Recognition of a Paracoccus anti-sigma factor antagonist by a designed minibinder

The target was an anti-sigma factor antagonist from Paracoccus, of a family that helps regulate bacterial transcription. Its site consisted of helical segments and adjoining loops, where nonpolar side chains lay among polar and charged ones.

Target sequence: MELTANDQGEQVVVTLAEPRIDAAIATRFKDTMREIITKHRKPVLVDMRSVQFMDSSGLGAMIAVHKAMPQGVHLTLQDLTPDVMRVFRLTRMDSVFQIKASGDQQEMTT

Starting sequence of the 85-residue binder: NPFVSAENLRKLNPKEIVEVIKQAKELYKEQDKVRDAFYAKMEENLEAGGKDPEIIKEVARLHNKLMSVDDKVQEKLLMLRHTFQ

All structures and effects described here were obtained by computation and not by experiment.

From the binder's first helix, R35, F38 and Y39 met target L59 and the stretch from L90 to M93, while binder M42 and L46 lay around target G60 and I63. From the second helix, H63, L66 and M67 covered a patch including target S56, V87 and L90, and binder D70 and D71 formed salt bridges with target R86. Each variant was made from, and compared with, the best design so far, called the template.

The first variant combined R35->K and V59->I. Binder R35 hydrogen-bonded to the backbone of target L90 and lay against target R92 despite their like charges; V59, on the second helix, grazed target S56. The variant was annotated as strongly affinity-lowering in the prediction, and the starting design remained the template. No reliable pose emerged. Lysine keeps the charge but lacks arginine's reach and flat guanidinium group, which may have mattered, although neither substitution was tested alone.

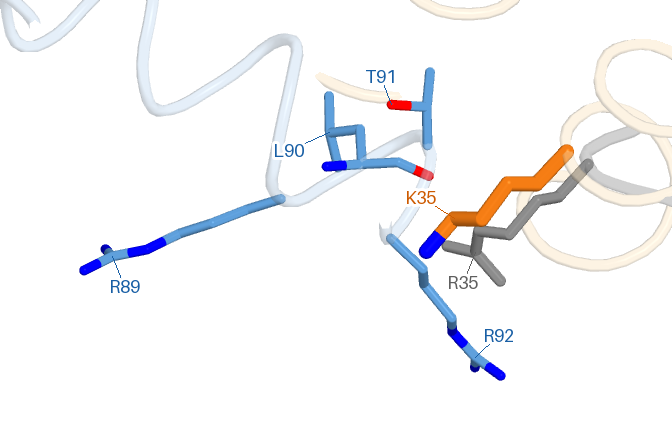
R35->K, laid onto the template's pose, with the old side chain gray, the new one orange and target R89, L90, T91 and R92 blue. These views use one predicted model apiece and draw its polar contacts as dashes; some don't hold up in repeat predictions, and the text doesn't count them.

The substitution H63->F replaced a second-helix histidine resting on target D55, S56 and V87. With it applied, predicted binding was enhanced, and this variant became the template. Phenylalanine met the same three residues, while binder M42 lost contact with target G60 and binder L46 with target I63. The contacts alone did not explain the gain; plausibly a nonpolar ring was cheaper to bury beside V87 than a polar imidazole.

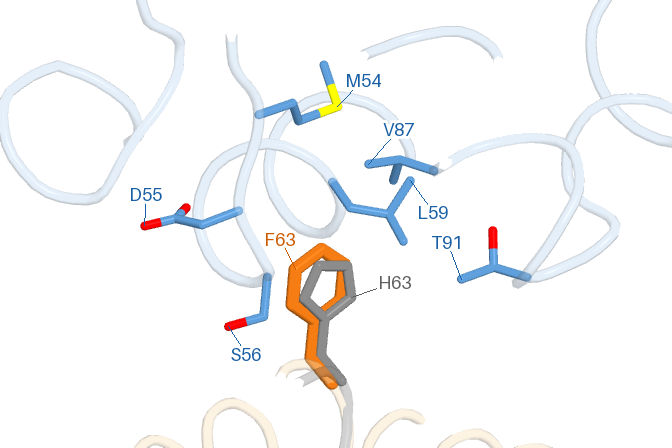
H63->F among target D55, S56, L59 and V87.

In D70->S, the second-helix aspartate that paired with target R86 and leaned on R86 and L90 became a small neutral residue. The change was expected to weaken the complex and was not kept. Serine touched only L90. Beyond the lost salt bridge, binder L66 left target L90, and binder M67 lost both its backbone hydrogen bond to target R86 and its contact with V87. The carboxylate probably helped hold this part of the helix against the target.

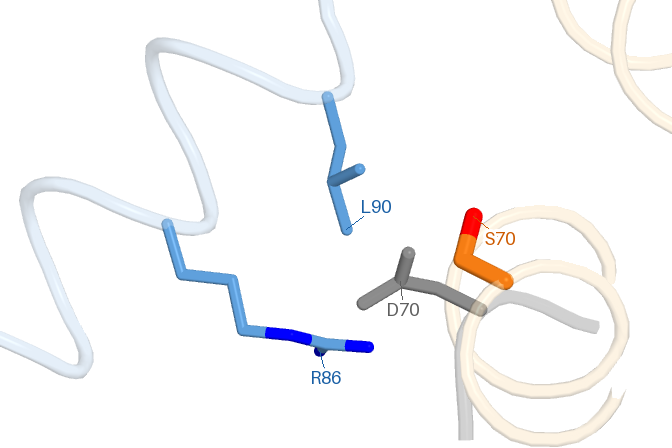
D70->S beside target R86 and L90.

A60->H and M67->Y came together on the second helix. A60 only brushed target S56, whereas M67 lay on target V87 and L90 and hydrogen-bonded through its backbone to R86. When both were introduced, the modelled complex was far weaker. H60 gained a hydrogen bond to S56, and Y67 rested on R86 and L90, but the backbone bond and the V87 contact were gone. A rigid ring may have fitted less well than flexible methionine, though the histidine could also have contributed.

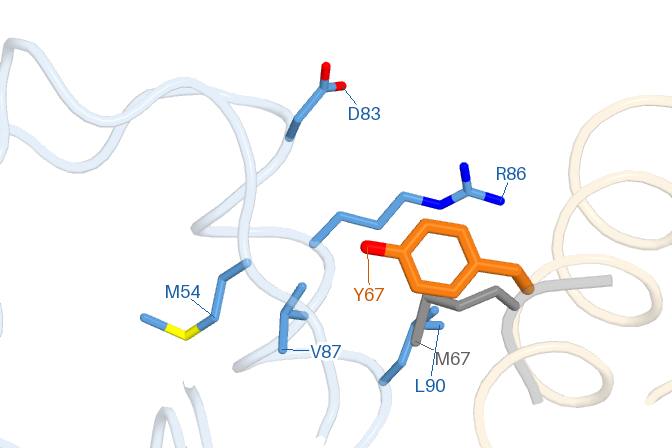
M67->Y with target R86, V87 and L90.

Q31->F and V59->H altered a peripheral position on each helix, where Q31 had skimmed target L90 and V59 target S56. The pair was computed to be affinity-lowering. F31 settled against L90 and H59 remained marginal, but binder R35 lost its hydrogen bond to the L90 backbone and binder F38 left target L59. The added nonpolar contact apparently did not repay the disturbance along the first helix.

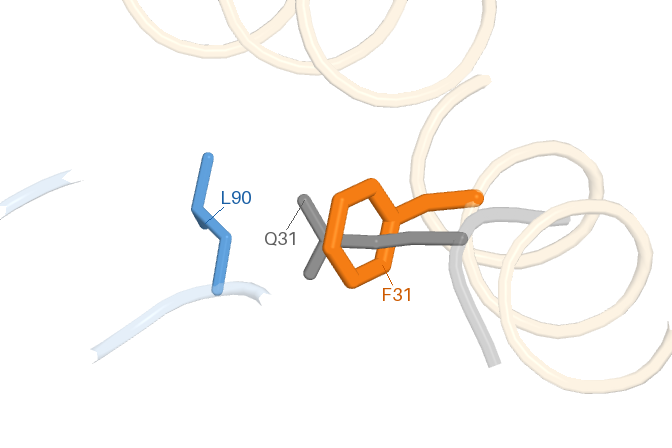
Q31->F next to target L90.

Another variant joined F63->P with L66->F. In the template, F63 covered target D55, S56 and V87, and L66, a helical turn away, touched target L90. With these applied, predicted binding was greatly reduced. The binder could not be placed with confidence. Proline removes the aromatic surface and interrupts helical hydrogen bonding, making it a likely cause, but crowding by the larger F66 could not be excluded.

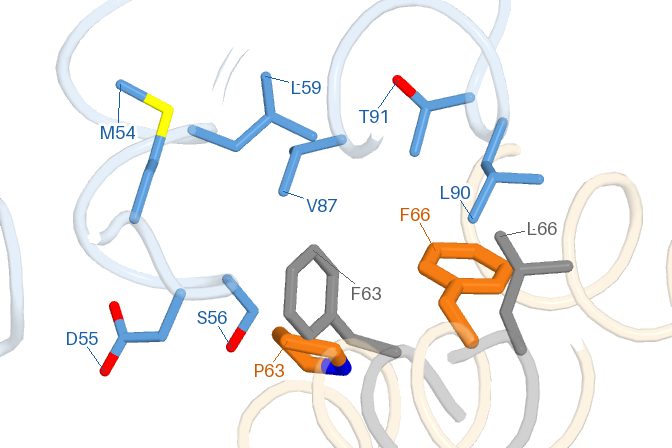
F63->P and L66->F, laid onto the template's pose, with target D55, S56, V87, L90 and T91.

L66->I exchanged that same leucine, in contact with target L90, for its isomer. This was expected to leave the strength of the complex about unchanged, and the template was retained. Isoleucine still met L90, and binder R35, Y39 and M42 added contacts with target T91, M93 and G60, respectively, without clear benefit. An aliphatic side chain of this size seemed sufficient, however it branched.

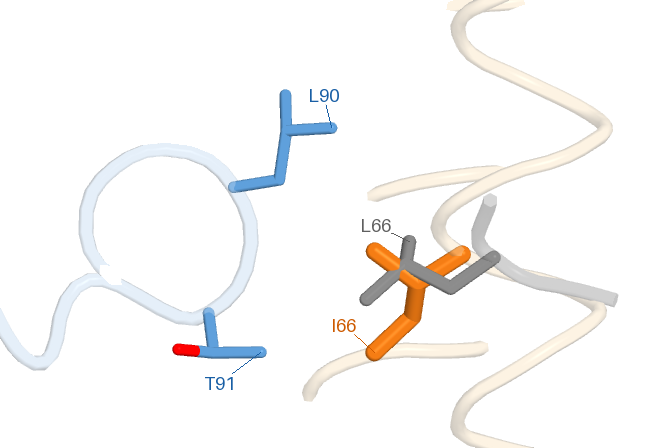
L66->I beside target L90 and T91.

D70->T put threonine in place of the binder aspartate that bridged to target R86 and touched L90. When it was introduced, the predicted complex was much weaker. No dependable arrangement of the chains was found. Threonine, like serine, cannot balance the arginine's charge, and its branching near the backbone suits helices poorly, which may explain the larger penalty.

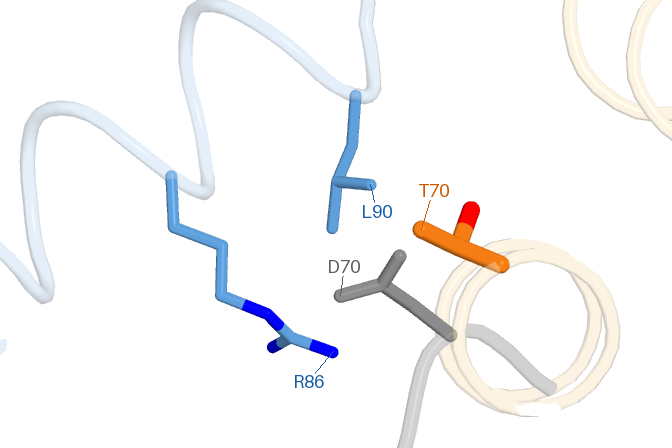
D70->T with target R86 and L90.

R35->Y and M67->E changed both helices. R35 had bonded to the backbone of target L90 and lain along R92; M67 had covered target V87 and L90, with its backbone bonded to R86. The prediction classed this variant as strongly affinity-lowering. Y35 met target T91 and R92 without the hydrogen bond, and E67 kept only its backbone bond. Binder F63 gained contact with T91, but binder Y39 lost its hold on that residue and F38 left target L59. Removing a like-charge pair and adding an acid near R86 apparently could not offset the lost hydrogen bonds and packing.

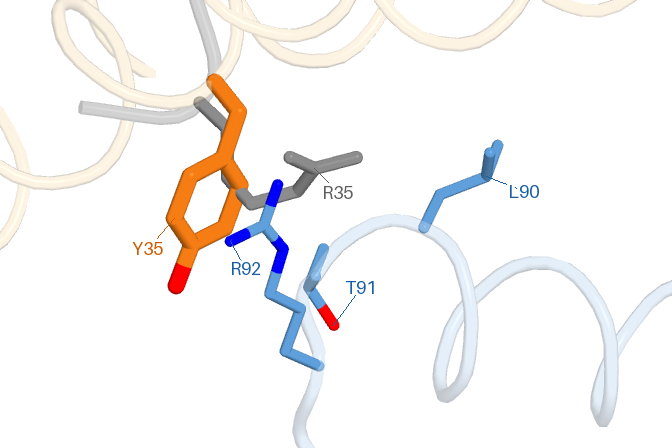
R35->Y near target L90, T91 and R92.

D70->I placed a purely nonpolar side chain where the aspartate had engaged target R86 and L90. With this substitution, computed binding was sharply reduced. The model gave no trustworthy pose. A hydrophobic partner might seem to suit L90, but the result, like those for serine and threonine, suggested that pairing with R86 mattered more.

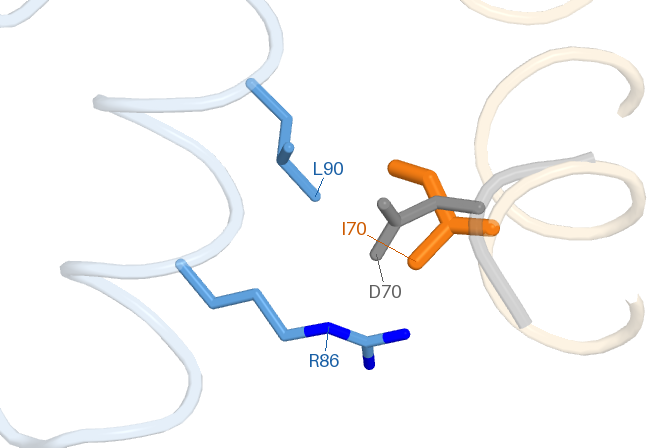
D70->I beside target R86 and L90.

M67->L was paired with D71->V, one turn farther along the second helix. The methionine had rested on target V87 and L90, and D71 had supplied the other salt bridge to target R86. Together they were expected to weaken the complex greatly. L67 preserved the backbone hydrogen bond to R86 but neither nonpolar contact, and V71 scarcely reached the arginine. Leucine's shorter reach and the missing charge were both plausible causes.

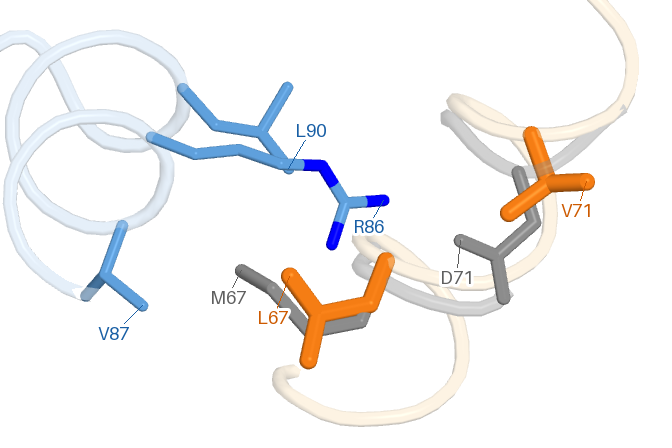
M67->L and D71->V with target R86, V87 and L90.

F63->Y added a hydroxyl to the binder ring lying on target D55, S56 and V87. When it was introduced, the modelled complex was weaker. Yet tyrosine kept those contacts, reached target L59 and hydrogen-bonded to the backbone of target M54, so the contacts did not account for the loss. Since histidine also fared worse than phenylalanine, the cost of burying a polar group here was a reasonable inference.

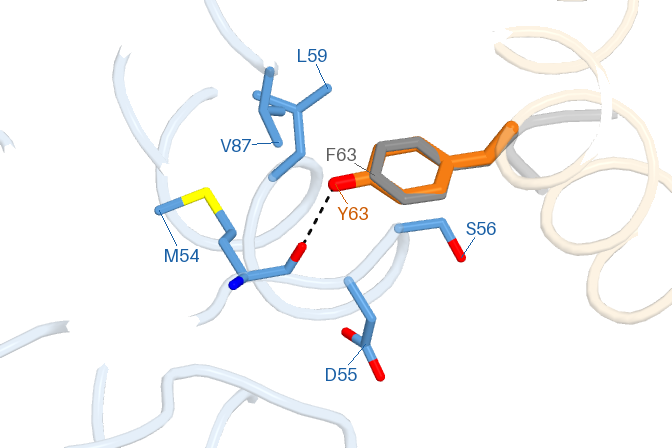
F63->Y among target M54, D55, S56, L59 and V87.

G50->L, in the loop between the two contacting helices, was combined with V73->I on the second helix. Neither original residue had a persistent contact with the target. The variant was annotated as affinity-enhancing in the prediction and became the template, carrying F63 with it. L50 now lay on target G60, binder M42 regained G60, and binder L46 met target I63 and A64, while I73 made no lasting contact. Glycine leaves a helix surface open to a bulky partner, so L50 probably extended the nonpolar patch there, although an indirect contribution from I73 remained possible.

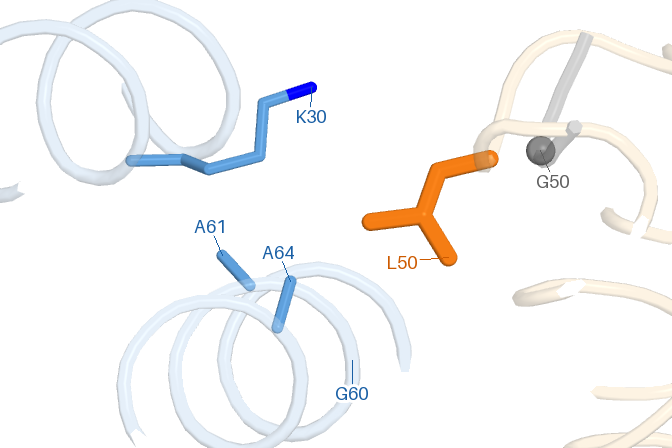
G50->L with target K30, G60, A61 and A64.

L78->A shortened a second-helix leucine that had no sustained contact with the target. With it applied, predicted binding was essentially maintained, and the template kept its leucine. Alanine likewise stayed clear of the target, suggesting that this position contributed little to recognition.

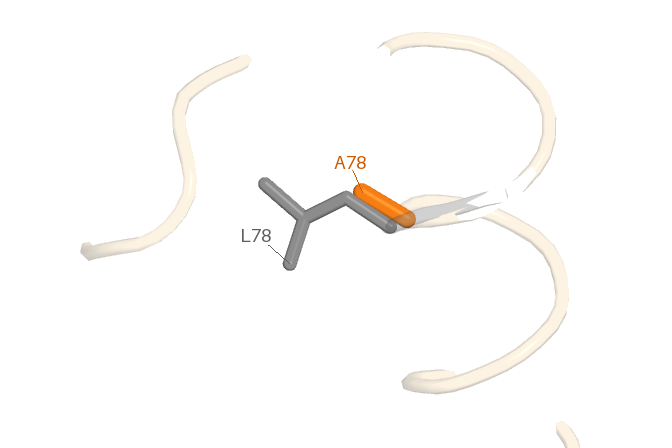
L78->A, with no target residue near enough to be drawn.

F38->V and D70->Y were made together. F38, on the first helix, had lain against target L59 and T91, and D70 had paired with target R86 and touched L90. The combination was expected to weaken the complex severely. V38 no longer held any contact, and Y70 lay on R86 and L90 without a salt bridge. Binder L66 also left target T91, and binder M67 lost its backbone bond to R86. The result fitted the other losses of D70, but the share owed to the smaller residue at 38 could not be separated.

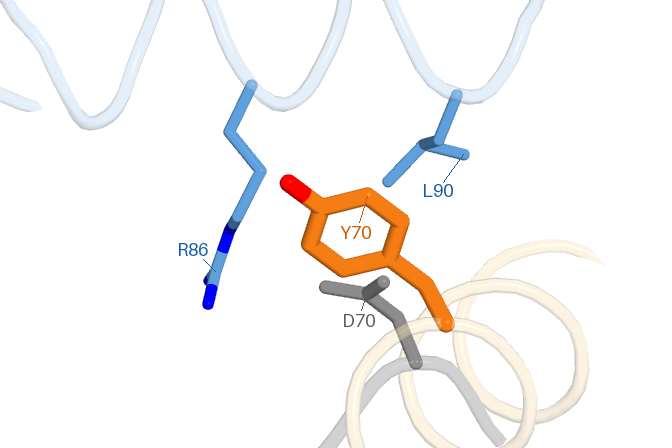
D70->Y beside target R86 and L90.

E43->Q neutralized a first-helix glutamate that had only fleeting contact with target K67. When it was introduced, the predicted complex was about as tight as before, and the template stood. Glutamine made no regular contact, while binder D70 added packing against target R86. Such a marginal charge pair had presumably contributed little.

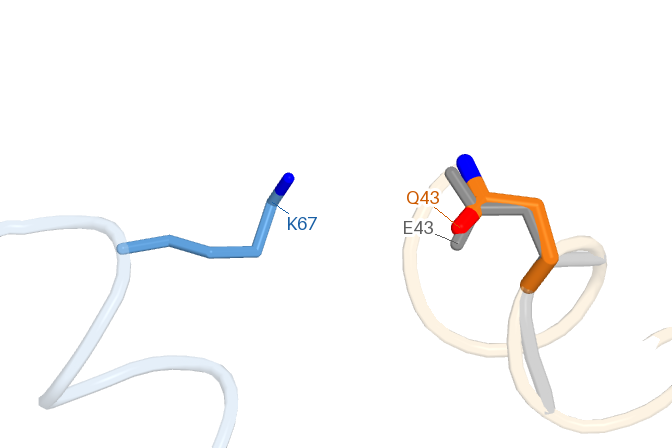
E43->Q near target K67.

The best design therefore carried G50->L, H63->F and V73->I. It was predicted to bind far better than the starting design, and its interface was modelled with confidence.

Final sequence: NPFVSAENLRKLNPKEIVEVIKQAKELYKEQDKVRDAFYAKMEENLEAGLKDPEIIKEVARLFNKLMSVDDKIQEKLLMLRHTFQ

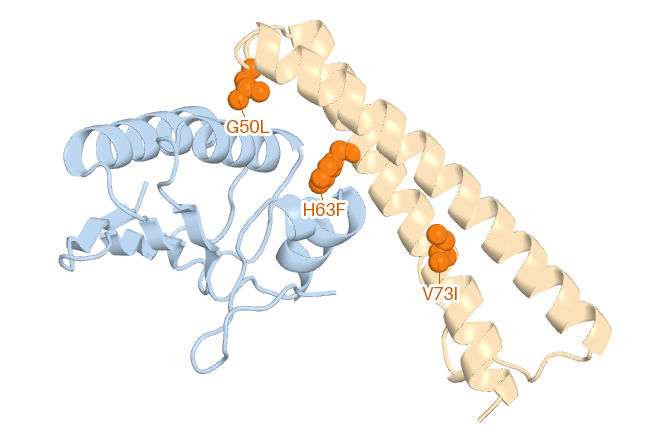
The whole final complex, with the target pale blue, the binder pale orange and the side chains from G50->L, H63->F and V73->I as orange spheres.

The predictions favored a binder that covered the target's nonpolar surface and anchored it with a few polar bonds. At binder position 63, against target D55, S56 and V87, they preferred phenylalanine to either more polar ring. Binder M42, L46 and L50 supplied aliphatic cover around target G60, I63 and A64, while binder F38, L66 and M67 covered target L59, L90 and T91, with isoleucine tolerated at 66. The polar anchors were binder D70 and D71, paired with target R86, and binder R35 and Y39, bonded to the backbone of target L90 and T91. Support was firmest for an acid at 70; R35, F38, M67 and D71 were changed only in pairs, and Y39, M42 and L46 never. The predictions disfavored neutral residues at 70 and, less conclusively, proline within the second helix, shorter side chains in the nonpolar patch, and new peripheral contacts made at the expense of existing backbone hydrogen bonds.